# Side-chain replacements in a minibinder against an Acinetobacter mobilization protein

## The starting design

The starting design is an 84-residue helical minibinder that lays its first and third helices against a largely helical site on a mobilization protein from Acinetobacter. Every structure here is modelled, and every gain, loss or lack of effect is a computational estimate, not a measurement.

Target sequence: MEDKALRNKQILVRLTIDEYQKMVASSNALQMNKSDYMRMKILTESHAQIIDPRDIHAIRIAGLVLVKLLEELKDTQLIPHELEDIKQLIDELKIIVRRLNDSVSKV

Starting binder sequence: DDDDDEEEEGLLILVKVLIKLVRIIKKRGLDSPEAKKFKKEFKKQLKAFEKMQKNPMSKKAKLKYLLDIAQLVIDIAEFLLENQ

Computed backbone of the complex, before any changes:
């Protein structure tokens, strides 16, 4: 009982500026801190056959951002930068939904 | 696992997104067969959401419902993007 799961191990990884910016952009889009995002990426392979709760979280976050973007519309027309943001969110949502559907099918 | 509440919170938020998307369909006066199908499916899913709030669902049932709602959001959003 006494071996609690402590996070007391670390590694140092050097990234190029482009790699770092991509990682930061991905974590920010999902509203995760960098450690949580990296841990999710490293450990997701072990959960390929099981529903990953972080995918459920990502759907909720994508929904929140979509609500904000749609509330900023002044009328029924989408302006160019809102259009691109919405496209990007929809593309991410498609990836998550596909991954979750695959997991449900295999179980 | 953080718990069942995150699935339900995601559902609530995606239903809000659906409401806003269908409002755009209505304000643009879109009446194609696709637009009519989306409005019909939205009404069906809104009734299902109201039933879900009264009758607890299993985690698997909530997940399937969340994915159905998410797919509808995707389909309507893409429809609107194609009809800009």
């Amino acid at each position: 009982m006494e071996d609690k799961a402590l996070r007391n191990k670390q590694i140092l990884v050097r990234l190029t500026i482009d790699e770092y910016q991509k990682m930061v952009a991905s974590s920010n889009a999902l509203q995760m801190n960098k450690s949580d995002y990296m841990r999710m990426k490293i450990l997701t392979e072990s959960h390929a056959q099981i529903i990953d709760p972080r995918d459920i979280h990502a759907i909720r976050i994508a929904g929140l951002v979509l609500v904000k973007l749609l509330e900023e519309l002044k009328d029924t027309q989408l302006i160019p930068h809102e259009l691109e943001d919405i496209k990007q969110l929809i593309d991410e949502l498609k990836i998550i939904v596909r991954r979750l559907n695959d997991s449900v099918s295999k179980v | 696992d953080d718990d069942d509440d995150e699935e339900e919170e995601g559902l609530l938020i995606l239903v809000k997104v659906l409401i806003k998307l269908v409002r755009i369909i209505k304000k643009r006066g879109l009446d194609s067969p696709e637009a009519k199908k989306f409005k019909k499916e939205f009404k069906k899913q809104l009734k299902a959401f109201e039933k879900m709030q009264k009758n607890p669902m299993s985690k698997k049932a909530k997940l399937k419902y969340l994915l159905d709602i998410a797919q509808l959001v995707i389909d309507i959003a893409e429809f609107l993007l194609e009809n800009q």

Binder helix 1 follows the target helix that runs through Ile56 and Glu71. Binder Ile13, Leu14, Val17 and Leu21 supply nonpolar contacts, while Glu6 and Glu9 form salt bridges with target Arg60, and Lys20 with target Glu71. Binder Arg28 hydrogen-bonds to the backbone of Thr76 in a target loop.

Binder helix 3 covers the next target helix, from Leu83 to Val104, mainly through its Leu63, Leu67, Ile74 and Leu81, with a salt bridge from binder Glu78 to target Lys94. Each design below makes replacements in the current lead, initially this starting binder, and is compared with it.

## Contacts along helices 1 and 3

G10A + A77G is predicted to be helpful and becomes the current lead. Binder Gly10 hardly reaches target Arg60, whereas Ala10 rests against it. Position 77 makes the opposite exchange, giving up most of its contact with target Ile90. Alanine favors a helix more than glycine does and may fill a small gap at position 10, but the two contributions cannot be separated.

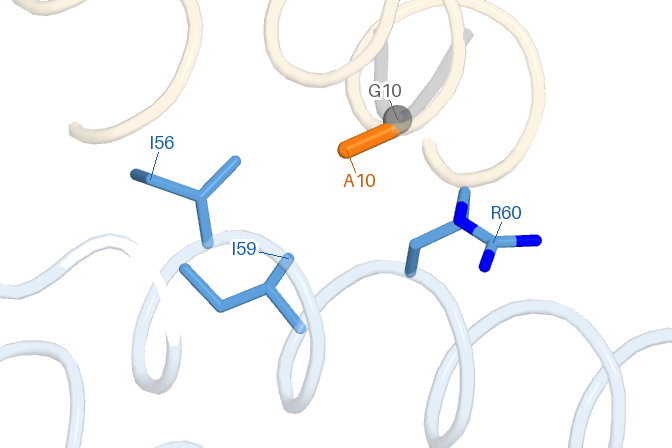
G10A beside target Ile56, Ile59 and Arg60, with the old side chain gray, the new one orange and target residues blue. Dashes in these pictures mark polar contacts in a single prediction; only those that persist from model to model count as bonds in the text.

For K60R + A70E, the predicted effect is very harmful. Binder Lys60 only grazes target His47, and Ala70 only grazes target Val97; after replacement, the complex cannot be modelled reliably. Glutamate would bring bulk and charge to a nonpolar patch, a plausible cause, although the arginine may also contribute.

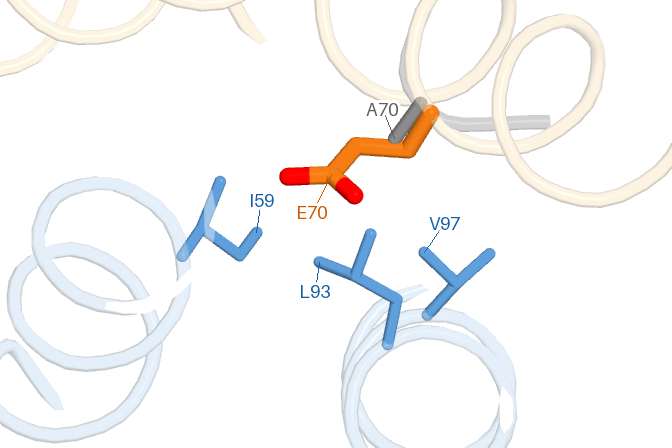
A70E near target Ile59, Leu93 and Val97, with the variant overlaid on the earlier pose.

E78W + L81Y is predicted to be strongly harmful. In the lead, binder Glu78 pairs with target Lys94, and Leu81 lies against target Leu83 and Lys87. The variant has no dependable binding arrangement. Removing the charge and placing two aromatic rings a helical turn apart may weaken the pairing and crowd this end of the interface.

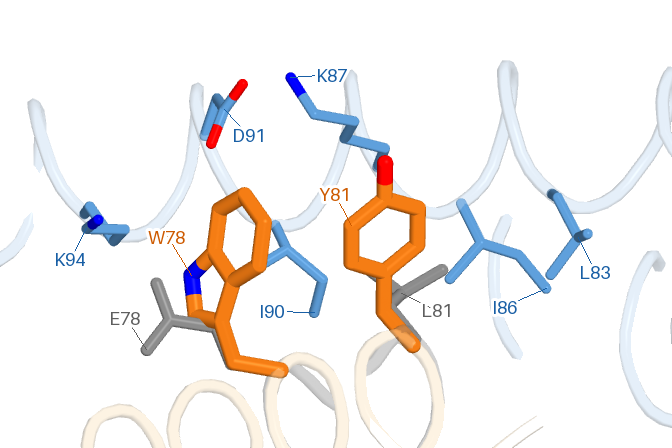
E78W + L81Y overlaid on the earlier pose, with target Leu83, Ile86, Lys87, Ile90, Asp91 and Lys94.

E6Q + K20L is predicted to be harmless, with no clear gain, so the lead stays. Binder Gln6 loses the hydrogen bond to target His57 and the salt bridge to Arg60. Binder Leu20 still covers target Val67 and Leu70 but can only pack against Glu71. Binder Lys16 takes over that salt bridge and touches target Val67, which may compensate.

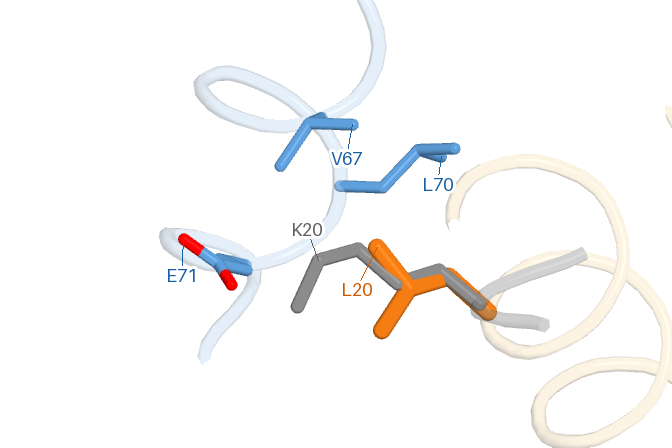
K20L with target Val67, Leu70 and Glu71.

The prediction for E9D + L81I is helpful, and both replacements are carried forward. In the lead, binder Glu9 now only brushes target Arg60, as does Asp9. Binder Ile81 meets the same target residues as leucine, Leu83 and Lys87. Elsewhere, binder Arg28 regains its hydrogen bond to the target Thr76 backbone. The contacts at the replaced positions do not explain the gain.

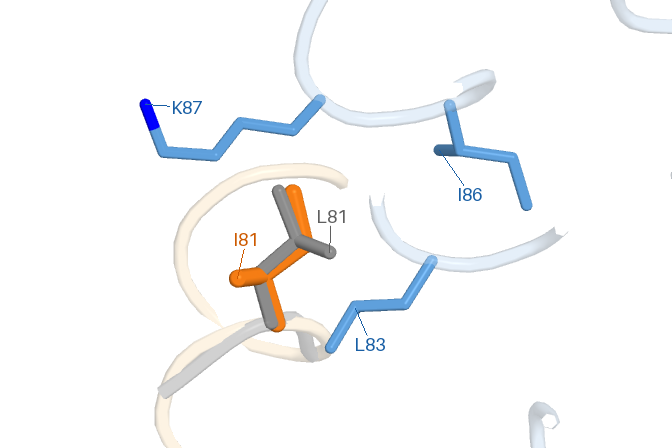
L81I with target Leu83, Ile86 and Lys87.

I13V + L67K is predicted to be markedly harmful. The shorter binder Val13 keeps target Gly63 and Leu64 but loses Arg60. Binder Lys67 leaves the nonpolar target residues Val97 and Leu100 and touches Asn101 instead. Binder Leu66 gains target Ile56, and binder Glu78 moves clear of the like-charged target Asp91, but reduced hydrophobic packing on both helices probably outweighs these changes.

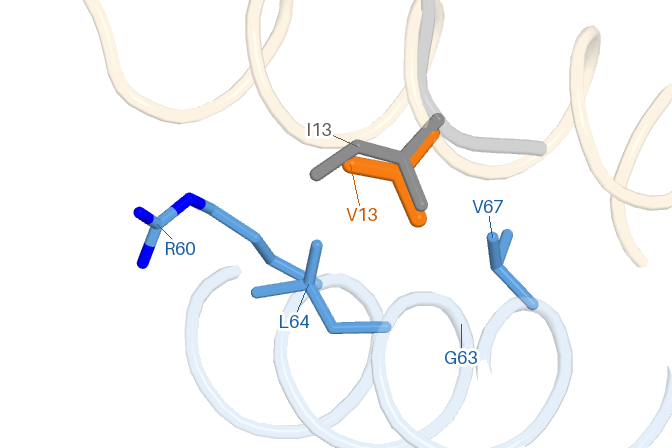
I13V with target Arg60, Gly63, Leu64 and Val67.

With E6Q + K20D, the predicted effect is neutral and the lead is retained. Binder Gln6 again gives up the polar bonds to target His57 and Arg60. Binder Asp20 touches target Leu70 but loses the Glu71 salt bridge, and binder Lys27 and Arg28 release target Thr76. Tolerance of even a charge reversal suggests that the ion pairs at positions 6 and 20 contribute little.

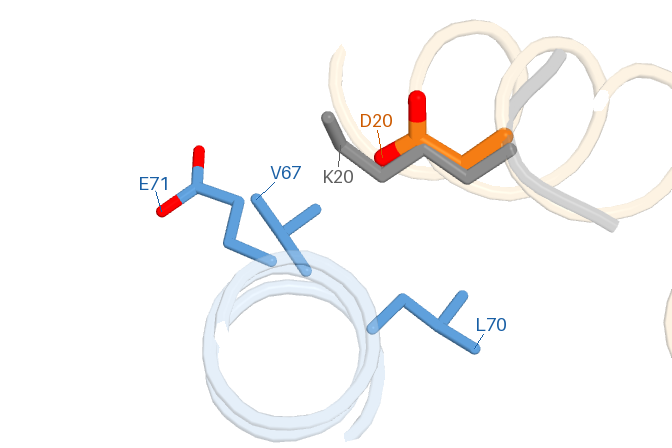
K20D with target Val67, Leu70 and Glu71.

## The central packing positions

I74L + E78D is predicted to be very harmful. Binder Leu74 keeps target Leu93, Lys94 and Val97 and adds Ile90. Binder Asp78 retains the salt bridge to target Lys94 and avoids Asp91, though it no longer packs against the lysine. These modest changes do not account for so large a loss; the branching of isoleucine or the reach of glutamate may matter.

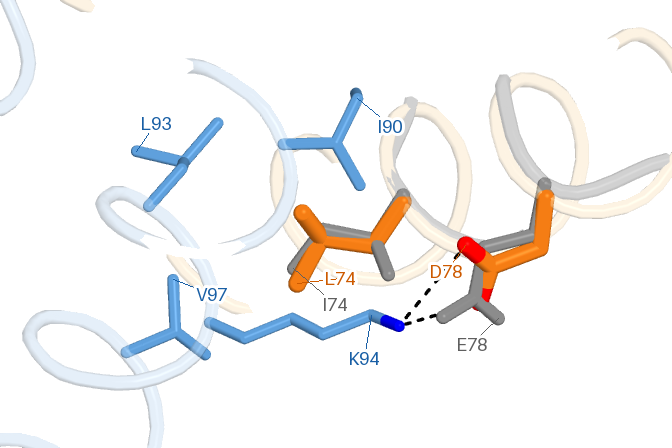
I74L + E78D with target Ile90, Leu93, Lys94 and Val97.

D9N + V17I yields a strongly harmful prediction. Binder position 9 remains at the fringe of target Arg60. Binder Ile17 keeps the valine's contacts with target Gly63 and Leu66 and extends to Val67. A target glycine lets helices approach closely, so extra bulk opposite it may hold them apart, although the lost charge at position 9 cannot be excluded as a cause.

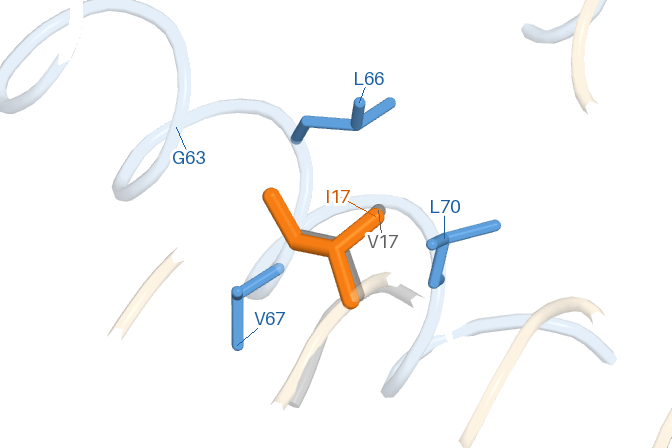
V17I with target Gly63, Leu66, Val67 and Leu70.

L14Q + I74D is predicted to be severely harmful. The binder adopts a different pose. Its Gln14 leaves target Ile59 for Ala62 and Leu66, hydrogen-bonding to the Ala62 backbone. Binder Asp74 abandons target Leu93, Lys94 and Val97, pairing with Lys68 close to the like-charged Glu72. Polar groups are costly to bury, which probably disfavors the original arrangement.

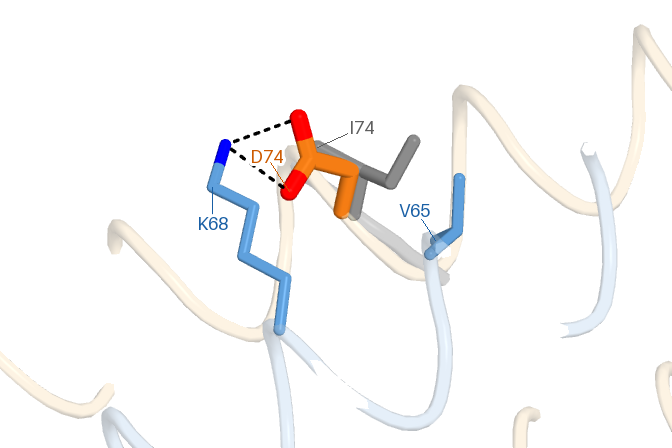
I74D near target Val65 and Lys68, with the old binder overlaid on the new pose.

V17A + Q84N is predicted to be helpful, making this design the current lead. Binder Ala17 keeps target Leu66 while losing Gly63. Binder Asn84 retains the glutamine's contact with target Leu83, adds Leu78 and hydrogen-bonds to the Leu78 backbone. Binder Ile81 also reaches target Ile86. More room between the helices, a better-anchored C terminus, or both could explain the gain.

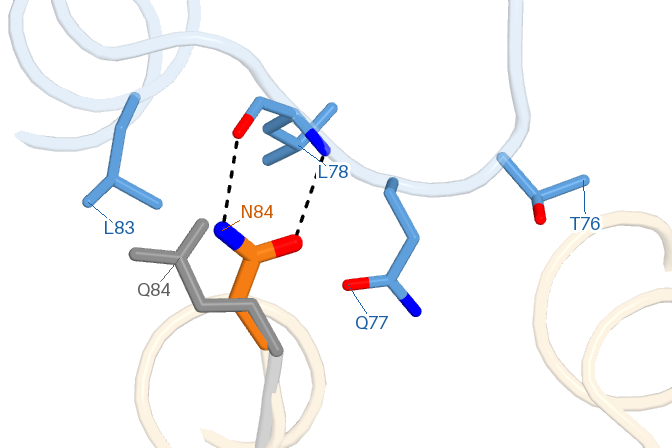
Q84N with target Thr76, Gln77, Leu78 and Leu83.

## The target loop and the face of helix 3

R28K + L46Y is predicted to be harmless but no improvement, and is not carried forward. Like arginine, binder Lys28 packs against target Thr76 and hydrogen-bonds to its backbone, as suits a long hydrogen-bond donor. Binder position 46, on helix 2, makes no consistent target contact with either side chain. New hydrogen bonds from binder Asn84 to target Gln77 bring no evident benefit.

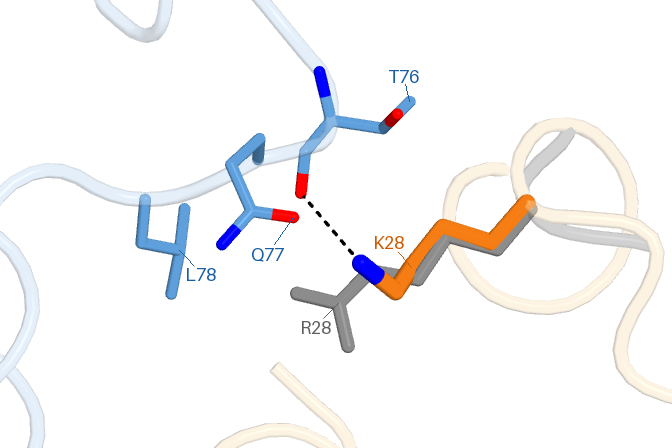
R28K with target Thr76, Gln77 and Leu78.

A harmful effect is predicted for R28S + K64W. Binder Ser28 loses the backbone hydrogen bond and scarcely meets target Thr76, probably because it is too short. Binder Trp64 reaches target Val104, unlike the lysine, and binder Leu66 gains target Ile59, but binder Ile81 loses target Leu83. The added packing seems not to offset a looser hold around the loop.

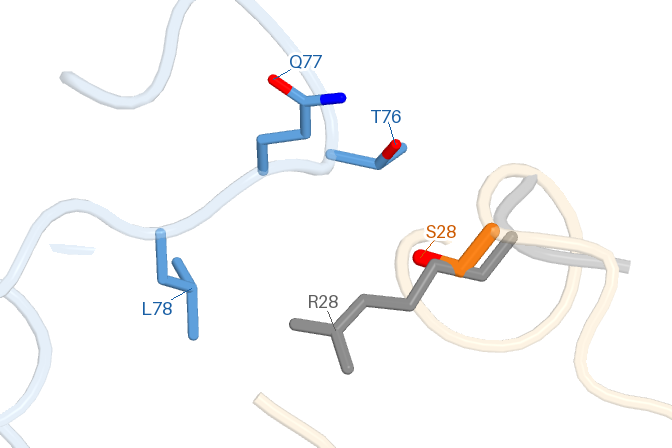
R28S with target Thr76, Gln77 and Leu78.

A10W + I74W is predicted to be highly harmful. In the lead, binder Ala10 sits against target Arg60, and Ile74 fits among target Ile90, Leu93, Lys94 and Val97. No reliable pose emerges with the tryptophans, suggesting that at least one site lacks room for an indole ring.

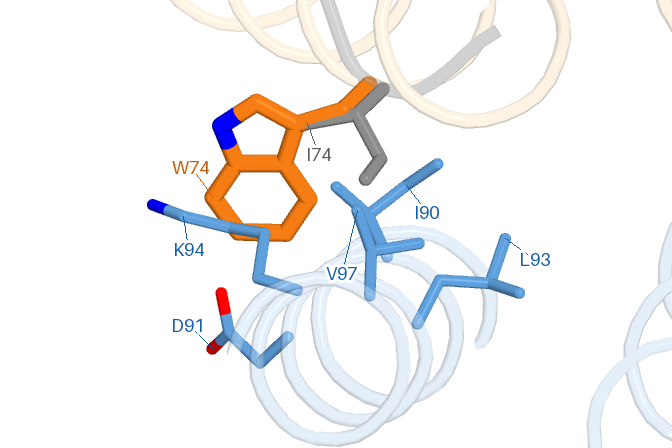
I74W overlaid on the earlier pose, with target Ile90, Asp91, Leu93, Lys94 and Val97.

K20G + R28K comes out as neutral in the prediction, leaving the lead in place. Binder Gly20 loses target Val67 and the Glu71 salt bridge and only skims Leu70, while binder Lys28 preserves the Thr76 contacts. Binder Asn84 gains a hydrogen bond to target Gln77, and binder Glu78 eases away from target Asp91 and Lys94. The side chain at position 20 appears dispensable.

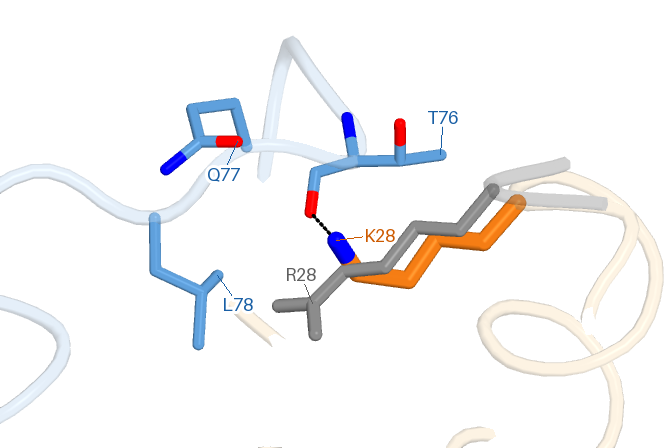
R28K in the K20G + R28K design, with target Thr76, Gln77 and Leu78.

R28F + L67M is predicted to be very harmful. Binder Phe28 spreads over target Thr76, Gln77 and Leu78 but cannot donate a side-chain hydrogen bond. Binder Met67 keeps target Leu100 and Asn101 while losing Val97. The pose shifts, separating binder Glu6 from its ionic partner, target Arg60, and binder Ile81 from target Leu83. Either replacement could be disturbing the alignment of the helices.

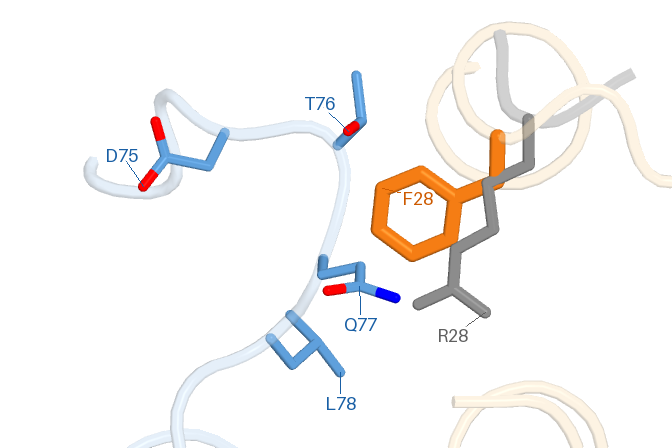
R28F with target Asp75, Thr76, Gln77 and Leu78.

For A17H + I74V, the prediction is strongly harmful. Binder Ala17 lies against target Leu66 in the lead, and Ile74 spans target Ile90 to Val97, but the variant cannot be placed with confidence. Histidine may crowd the first site while valine underfills the second.

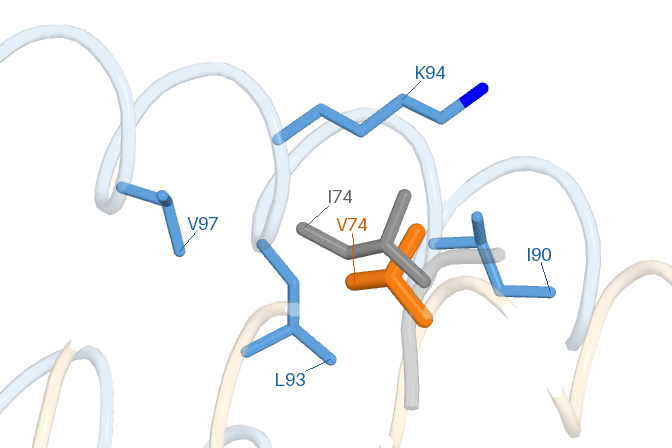
I74V overlaid on the earlier pose, with target Ile90, Leu93, Lys94 and Val97.

R28W + L67F is predicted to be markedly harmful. Binder Trp28 trades target Thr76 and its hydrogen bond for packing on Leu78. Binder Phe67 loses target Val97 and Leu100 and only grazes Asn101. As the pose shifts, binder Lys27 loses target Thr76 and binder Leu63 loses target Val104. The rings appear to fit poorly, though which is responsible is unresolved.

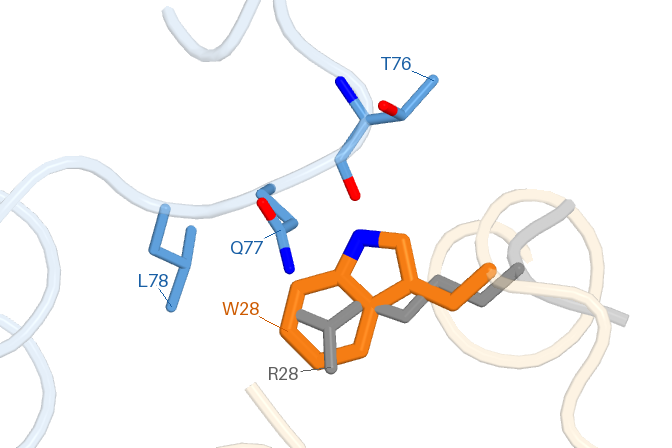
R28W with target Thr76, Gln77 and Leu78.

R28Q + I74V has a very harmful predicted effect. Binder Gln28 lightly touches the target loop without the Thr76 hydrogen bond, and binder Val74 keeps target Leu93 and Lys94 but loses Ile90 and Val97. Although binder Leu80 gains target Leu78, binder Glu7, Leu63 and Leu67 lose target Ile56, Val104 and Val97, respectively. The shorter side chains may loosen the interface well beyond their own positions.

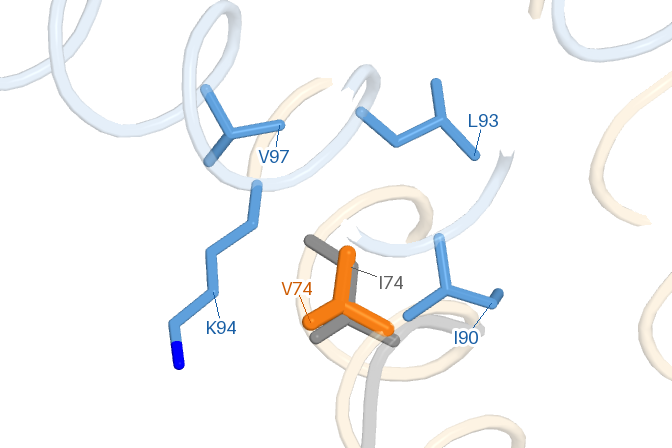
I74V with target Ile90, Leu93, Lys94 and Val97.

## The overall best design and the target's preferences

The best design carries E9D + G10A + V17A + A77G + L81I + Q84N. It is predicted to be far better than the starting binder, and its interface is modelled with confidence.

Final binder sequence: DDDDDEEEDALLILVKALIKLVRIIKKRGLDSPEAKKFKKEFKKQLKAFEKMQKNPMSKKAKLKYLLDIAQLVIDIGEFLIENN

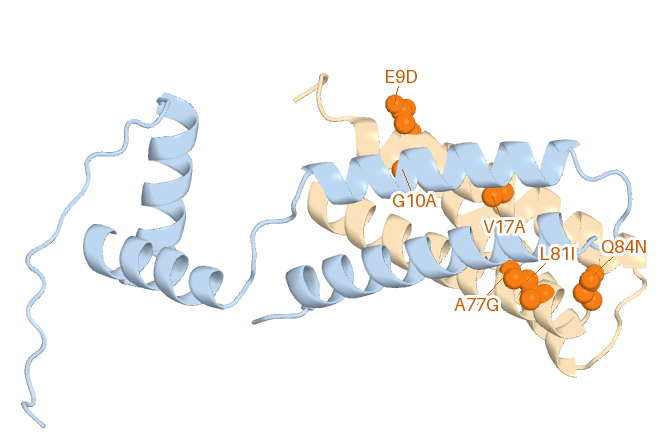
The final complex, with the target pale blue, the binder pale orange and side chains that differ from the start as orange spheres.

Because replacements come in pairs, preferences at single positions remain inferences. The predictions favor a closely fitted aliphatic core: binder Ile74 among target Ile90, Leu93, Lys94 and Val97, and binder Leu67 against target Val97, Leu100 and Asn101. Every design altering either position fares much worse, even with a similar side chain. Binder Ile13, Leu14 and Ile81 extend this nonpolar surface, and alanine is favored at binder positions 10 and 17, facing target Arg60 and Leu66.

At the target loop, the predictions favor arginine or lysine at binder position 28 and asparagine at 84, which can hydrogen-bond to the backbone of target Thr76 and Leu78. The Thr76 bond is not indispensable, since one neutral design loses it. They also favor keeping binder Glu78 opposite target Lys94, whereas the salt bridges from binder positions 6 and 20 can be given up.

The predictions disfavor charge at binder positions 67, 70 and 74, added bulk at 17, and aromatic rings at 10, 28, 67, 74, 78 and 81. Overall, they favor side chains sized to let the helices sit closely, rather than larger ones that simply reach more of the target.